The target was an acyl carrier protein from Actinomycetes.

Target sequence: MEAQVRTILREHSGLGNAVRAIGIHDSLWLMGMTSAASVEVMLALESTFGFEFPDSELRHATFASIFSIVRSVRDLTGSVAR

Starting antibody Fv, with heavy and light chains each numbered sequentially: VH: QVQLKQSDAELVKPGASVKISCKASGYTFTGHYIHWVKQKPEQGLDWIGYIRASNGETKYNEKFKDKVTLTADKSSSTASMHLNSLTSEDSAVYFCKRRHGLKLYWGQGTTLTVSS VL: DILMTQSHKFMSTSVGDRVSITCKASQDYDGLRAWYQQKPGRSPKVLIYSFLPDYTGVPDRFTGSGSGTDFTLTISNVQSEDLTDYFCQQASPKSTTFGVGTKLELK

The two are predicted to dock like this:
């Protein structure tokens, strides 16, 4: 999952190859991801992992780091059939 | 083409129950959230709750949790809202809505009139 | 719950003017902020949705701004079709709430 998230960030976050060096807890906002880019990341995550973010997850904290993105996607895709 | 089609207007008596339905077409009825919203004339919108179509997960506004039950039927691609113990305060237009990508889809609204 | 307050139920303006509709959250939060337009007898139409200020199919005369508890929908070059109702919304893990609305009227 992390590798797919890094690929999405490389392609859509505006950070490009810098994503290779970003630690999983590093702030994507402080690294220069714009609000517009985060929308492209959101759409790519939904398409790649086959889910939709609830309104309650459309927050700066959700997209703040690789860790927060992976946790949110895992929670939203792992809740099926519980 | 995505559409949300709601059931017809209802005229009911106080104390009765009613079911308002929201049928989805133009997409797979899984993995998304159907929200329900109440609107009285010339007033803001009250969020009622949601149901997640994939697993039936629900969340309710505390204001409505004893009034409303949300269900979803994958085979008919229909989400439903059941309102119990109706009073005149329940008279409103009720909407279902969902997001897909950058688009928000709203049902056409269902007018509920509770009249003695 | 986070209450959304629109302090003006009615606002008067003229075609061609710039108008700002305000909304105040009862507390600071990290979450969805949205603005809706609604014409009589119709379903709401989203204008601003979270960090999507240029939502698809929305004229660029509609812009959203704000920080903390205060946020604003600005309509530049008001058109006659803009003379209708506007609602703000928040969504957070705790709750979803809407403002009671502001009706934009001809002066």
């Amino acid at each position: 999952m992390e590798a797919q998230v890094r690929t999405i960030l490389r392609e859509h976050s505006g950070l490009g190859n810098a994503v290779r060096a970003i630690g999983i807890h590093d702030s994507l906002w402080l690294m220069g991801m714009t609000s517009a880019a985060s929308v492209e990341v959101m759409l790519a995550l939904e398409s790649t992992f086959g889910f939709e973010f609830p309104d309650s997850e459309l927050r700066h904290a959700t997209f703040a780091s690789i860790f927060s993105i992976v946790r949110s996607v895992r929670d939203l895709t792992g809740s099926v059939a519980r | 083409q995505v559409q949300l089609k709601q059931s017809d207007a209802e005229l009911v008596k106080p104390g009765a129950s009613v079911k308002i339905s929201c049928k989805a077409s133009g997409y797979t009825f899984t993995g998304h959230y159907i929200h329900w919203v109440k609107q009285k004339p010339e007033q803001g919108l009250d969020w009622i709750g949601y149901i997640r179509a994939s697993n039936g997960e629900t969340k309710y506004n505390e204001k409505f949790k004893d009034k409303v039950t949300l269900t979803a039927d994958k085979s008919s691609s229909t989400a439903s809202m059941h309102l119990n113990s109706l009073t005149s305060e329940d008279s409103a237009v009720y909407f279902c809505k969902r997001r897909h990508g950058l688009k928000l889809y709203w049902g056409q609204g269902t007018t509920l009139t509770v009249s003695s | 719950d986070i209450l959304m307050t629109q302090s003006h139920k009615f606002m008067s303006t003229s075609v061609g003017d710039r108008v700002s509709i305000t909304c105040k959250a009862s507390q600071d939060y990290d979450g969805l902020r949205a603005w809706y337009q609604q014409k009589p007898g119709r379903s709401p139409k989203v204008l601003i949705y979270s960090f999507l200020p240029d939502y698809t199919g929305v004229p660029d005369r509609f812009t959203g701004s704000g920080s903390g508890t205060d946020f604003t929908l600005t309509i530049s070059n008001v058109q006659s079709e803009d003379l209708t109702d506007y609602f703000c919304q928040q969504a957070s893990p705790k709750s979803t709430t809407f403002g009671v609305g502001t009706k934009l009227e001809l002066k």

All structures and binding changes here were computed predictions, not laboratory measurements.

In the first round, with heavy R99->K, predicted binding weakened. The arginine, in CDR-H3, had formed a salt bridge with target E46 and a hydrogen bond to the backbone of target F53. Lysine kept the bridge and lay against target L58 but lost the hydrogen bond, suggesting that arginine's branched tip offered something beyond charge. The starting design remained the baseline.

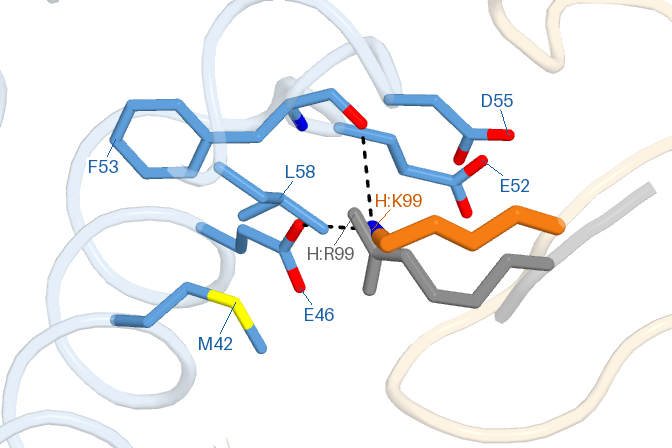
Heavy R99->K near target E46, F53 and L58, with the old side chain gray, the new one orange and target residues blue. Dashes in these pictures mark polar contacts in a single prediction; the text counts only contacts that most of the models share.

Carrying heavy L102->F/light G31->P, the antibody was predicted to bind far more weakly than the baseline. Phenylalanine kept leucine's contact with target L43 and added target V39, while light D30, next to the new proline, lost contacts with target R59 and H60. Proline may have distorted CDR-L1, or the larger ring may have fitted poorly. The round could not separate the two, and both edits were dropped.

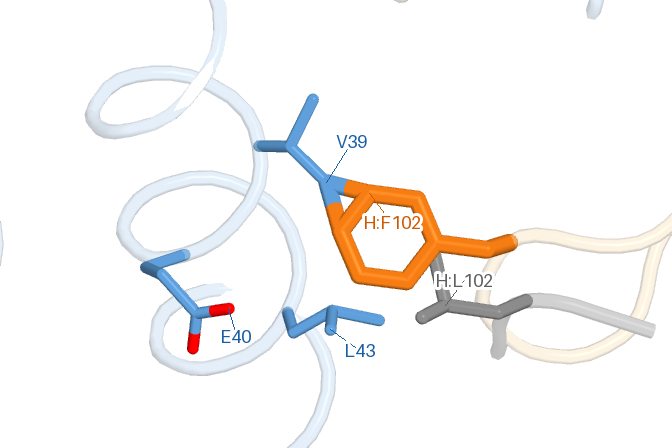
Heavy L102->F beside target V39, E40 and L43.

What light G31->S did to modelled binding was leave it about as it was. Glycine had only grazed target L58 and R59, and serine made no lasting contact. Nearby, light P93 shifted from target R59 to S56. The position seemed to contribute little directly, and the baseline kept glycine.

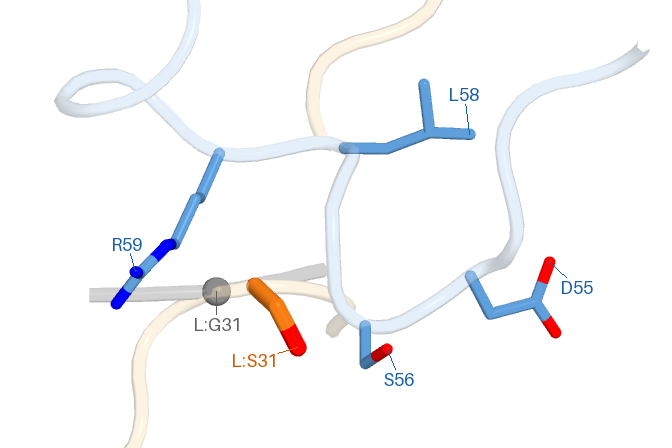
Light G31->S with target D55, S56, L58 and R59.

Heavy G101->R was evaluated next, and the predicted effect on binding was favorable. Glycine, lacking a side chain, had scarcely reached the target helix. Arginine rested on target L43, hydrogen-bonded to its backbone and to target S47, and formed a salt bridge with target E46. Filling the space beside that helix probably helped, although this round alone could not say which contact mattered. The edit entered the baseline.

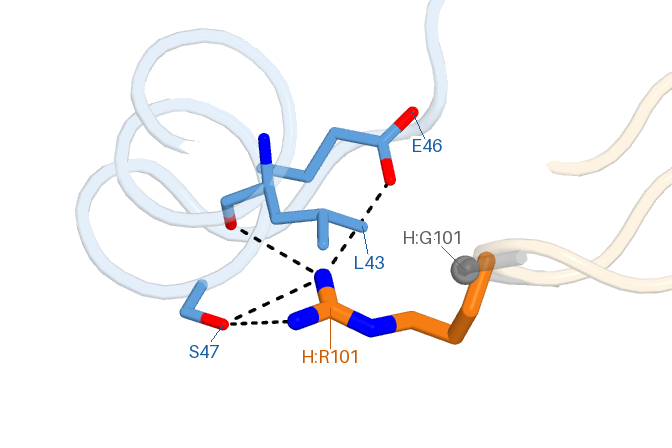
Heavy G101->R beside target L43, E46 and S47.

After heavy F29->G/heavy R101->K, computed binding stayed put. Neither residue at heavy 29 engaged the target. Lysine at heavy 101 retained the packing against target L43 but none of arginine's polar bonds. This suggested that covering L43 mattered more than those bonds, though new packing elsewhere, such as heavy Y33 on target F53, could have compensated. The baseline was unchanged.

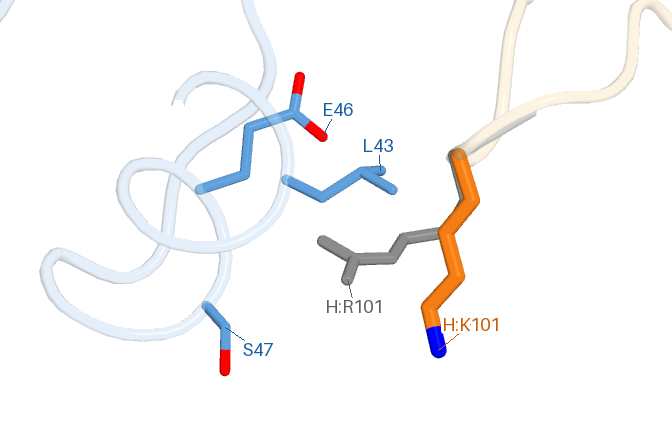
Heavy R101->K beside target L43, E46 and S47.

As for heavy S54->G/heavy L102->R, predicted binding improved. Heavy 54 had no stable target contact before or after. Arginine at heavy 102 preserved the packing on target L43 and added a salt bridge with target E40. Its greasy stem and charged tip plausibly suited a leucine lying beside an acid, but the two edits were never tested apart. Both were carried forward.

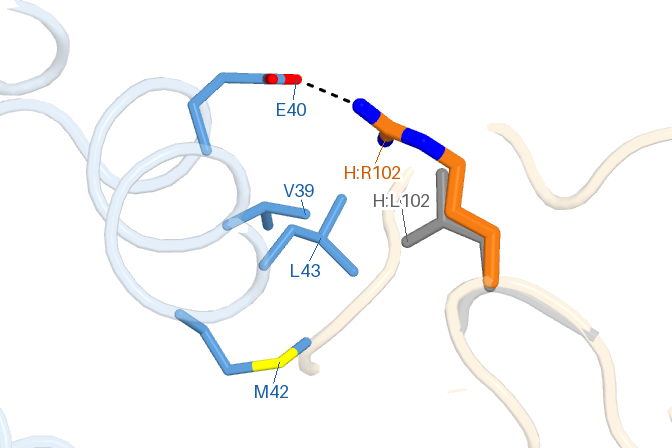
Heavy L102->R with target V39, E40, M42 and L43.

With light D30->V/light F51->S, modelled binding weakened sharply. Aspartate had made a salt bridge with target R59 and hydrogen bonds to the backbone of target H60 and A61, whereas valine merely brushed R59. Phenylalanine had nestled among target S38, V39, M42, L58 and F63, whereas serine hardly reached L58. Uncovering that largely hydrophobic patch was a likely cost, though the blame could not be divided. Neither edit was kept.

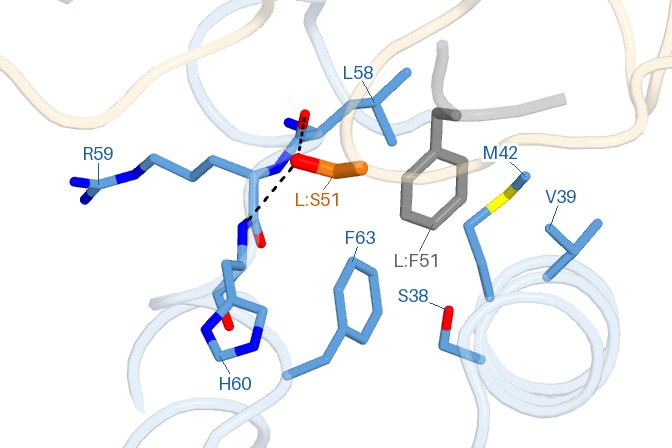
Light F51->S with target S38, V39, M42, L58 and F63.

Carrying light L32->Y/light F51->W, the antibody was expected to be a weaker binder than the baseline. Tyrosine lay against target D55 as leucine had. Tryptophan kept target S38, L58 and F63 but traded V39 and M42 for R59, and light Y49 lost its contact with target L58. The added bulk may have upset a close fit, and the pair was set aside.

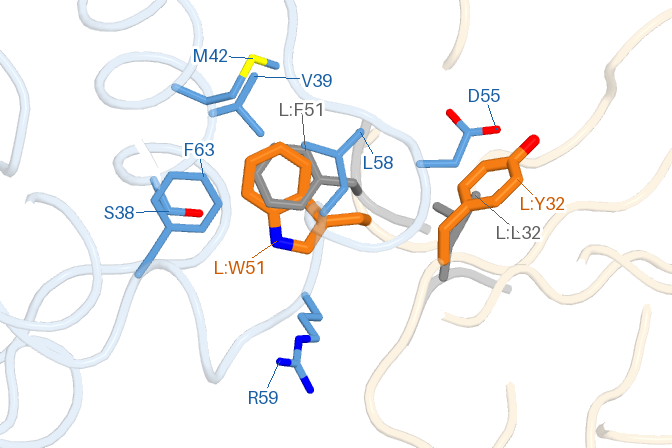
Light L32->Y/light F51->W with target V39, M42, D55, L58, R59 and F63.

What heavy G31->P/light R33->Y did to predicted binding was strengthen it. Proline kept glycine's main-chain hydrogen bond with the backbone of target E52 and added packing on target V80. Light 33 held no steady target contact in either form, although its neighbor, light L32, gained one with target L58. A stiffer CDR-H1, the extra packing or an indirect effect on CDR-L1 could each have contributed. Both edits joined the baseline.

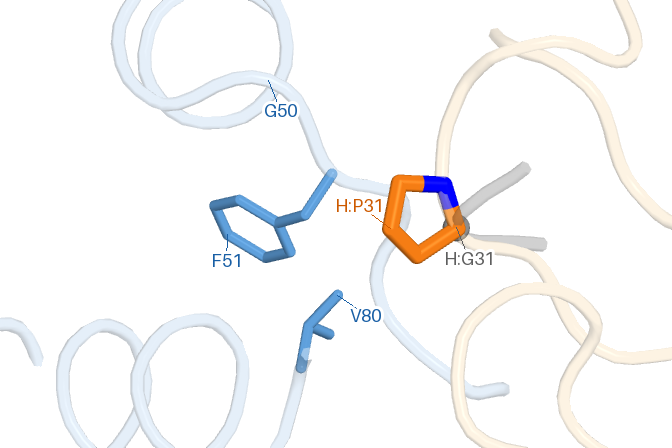
Heavy G31->P near target G50, F51 and V80.

Heavy R98->M/light P53->I was evaluated, and the prediction for binding was unfavorable. Uncharged methionine gave up arginine's salt bridge with target E52, and heavy P31 lost its backbone hydrogen bond to the same residue. Light P53 had only skimmed target V39, and isoleucine found no partner. The looser hold on E52 seemed the likelier cause, though removing proline might also have altered CDR-L2. The baseline stood.

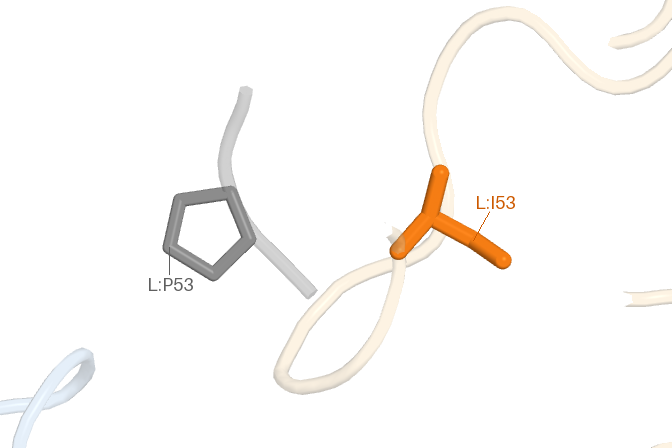
Light P53->I, with the old binder laid onto the new pose and no target residue close enough to be drawn.

After light Y49->D, computed binding went down steeply. This framework tyrosine had hydrogen-bonded to target D55 and packed against both D55 and L58. Aspartate engaged neither, and light L32 lost its contacts with them too. The edit removed an aromatic surface and put a negative charge near a target acid, both probably costly. Tyrosine stayed.

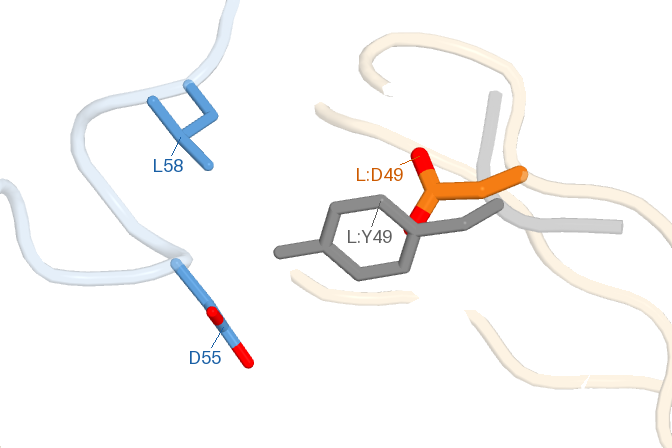
Light Y49->D beside target D55 and L58.

In the case of light G31->D, predicted binding was essentially unaffected. Aspartate only grazed target R59, much as glycine had. Light D30 lost its salt bridge with that arginine and light L32 its contact with target D55, while light F51 gained target S38. The extra acid appeared to offer no net benefit and was not adopted.

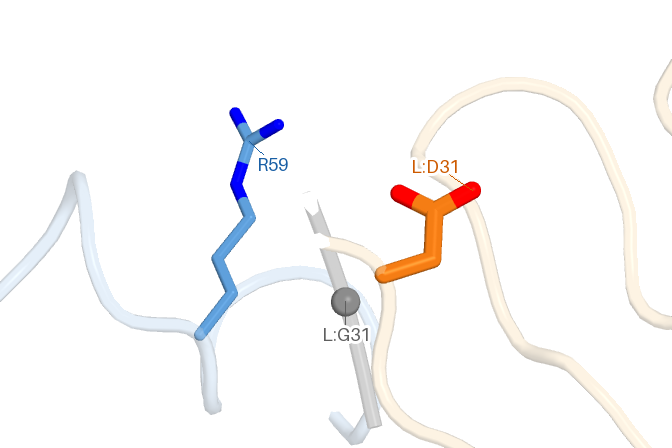
Light G31->D near target R59.

With light D30->Q/light L32->V, modelled binding held steady. Glutamine gave up the salt bridge with target R59 and the hydrogen bonds to the backbone of target H60 and A61, and valine kept target L58 but not D55. Light Y29 may have compensated by packing against target R59 and bonding to the backbone of target S56. Alternatively, the aspartate's contacts were worth less than they looked. The baseline did not change.

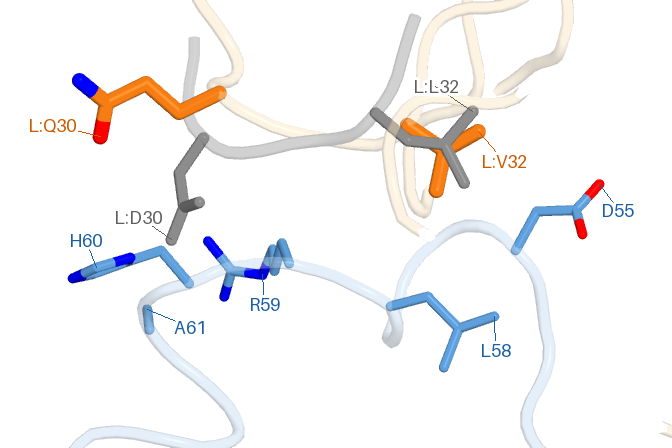
Light D30->Q/light L32->V with target D55, L58, R59, H60 and A61.

Carrying heavy Y33->S/heavy R101->F, the antibody was predicted to bind about as well as the baseline. Serine exchanged tyrosine's packing on target F53 and P54 for hydrogen bonds with target E52, while heavy H35 and Y50 took over against P54. Phenylalanine kept only the contact with target L43, again hinting that heavy 101 mainly needed to cover that leucine. Neither edit was carried forward.

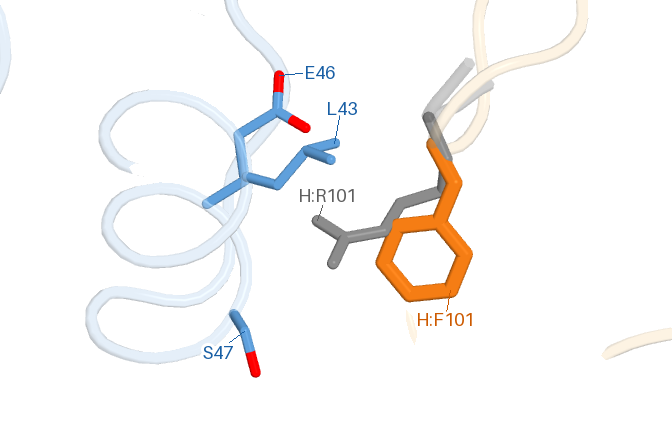
Heavy R101->F beside target L43, E46 and S47.

What heavy R52->Y did to computed binding was weaken it. Arginine had hydrogen-bonded to target S79 and the backbone of target L76. Tyrosine bonded to the backbone of target E52 instead, and heavy P31 lost its hold on target E52 and V80. The long, flexible arginine seemed better able to reach the target's C-terminal end, and it was retained.

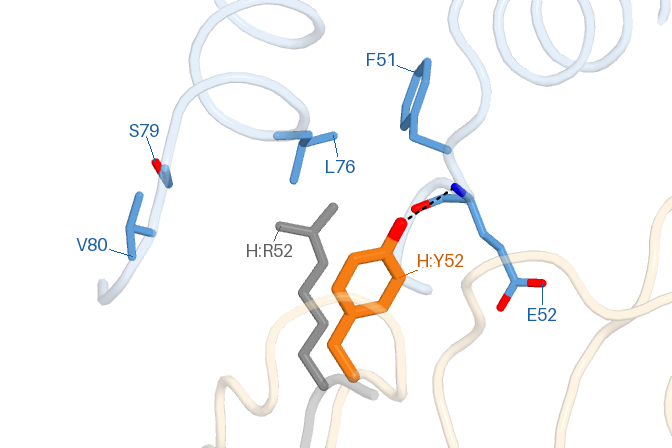
Heavy R52->Y with target E52, L76, S79 and V80.

The best design overall carried heavy G31->P/heavy S54->G/heavy G101->R/heavy L102->R/light R33->Y. It was predicted to bind far better than the start, and its interface was modelled with confidence.

Final sequence: VH: QVQLKQSDAELVKPGASVKISCKASGYTFTPHYIHWVKQKPEQGLDWIGYIRAGNGETKYNEKFKDKVTLTADKSSSTASMHLNSLTSEDSAVYFCKRRHRRKLYWGQGTTLTVSS VL: DILMTQSHKFMSTSVGDRVSITCKASQDYDGLYAWYQQKPGRSPKVLIYSFLPDYTGVPDRFTGSGSGTDFTLTISNVQSEDLTDYFCQQASPKSTTFGVGTKLELK

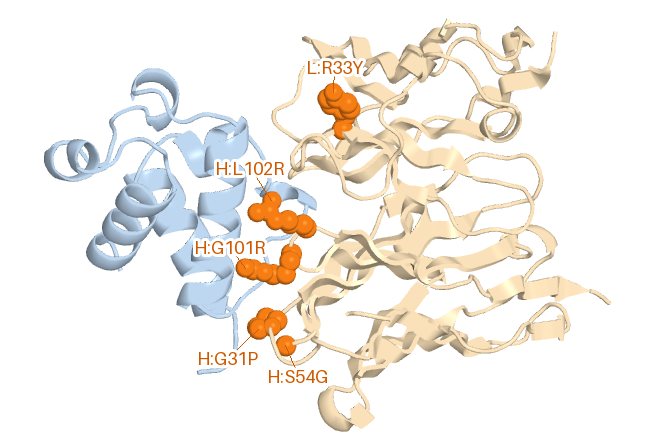
The whole final complex, with the target pale blue, the binder pale orange and side chains that differ from the start as orange spheres.

Against this target, the predictions favored a basic CDR-H3 facing the acidic surface: heavy K97 at target D55, heavy R98 at target E52, heavy R99 at target E46 and heavy R102 at target E40. Heavy 101 seemed to need a sizeable side chain over target L43, with lysine and phenylalanine each tolerated in place of arginine alongside another edit. Arginine was preferred to tyrosine at heavy 52, reaching target L76 and S79, and heavy P31 added packing on target V80 as part of a favorable pair.

On the light chain, the predictions favored well-fitted aromatics: light Y49 against target D55 and L58, and light F51 on the hydrophobic patch of target V39, M42, L58 and F63. Light 31 accepted serine or aspartate without gain. The clearest things to avoid were an acid at light 49, lysine at heavy 99 and tyrosine at heavy 52. Paired edits also argued, less directly, against shrinking or enlarging light F51, removing the charge at heavy 98, and combining proline at light 31 with phenylalanine at heavy 102.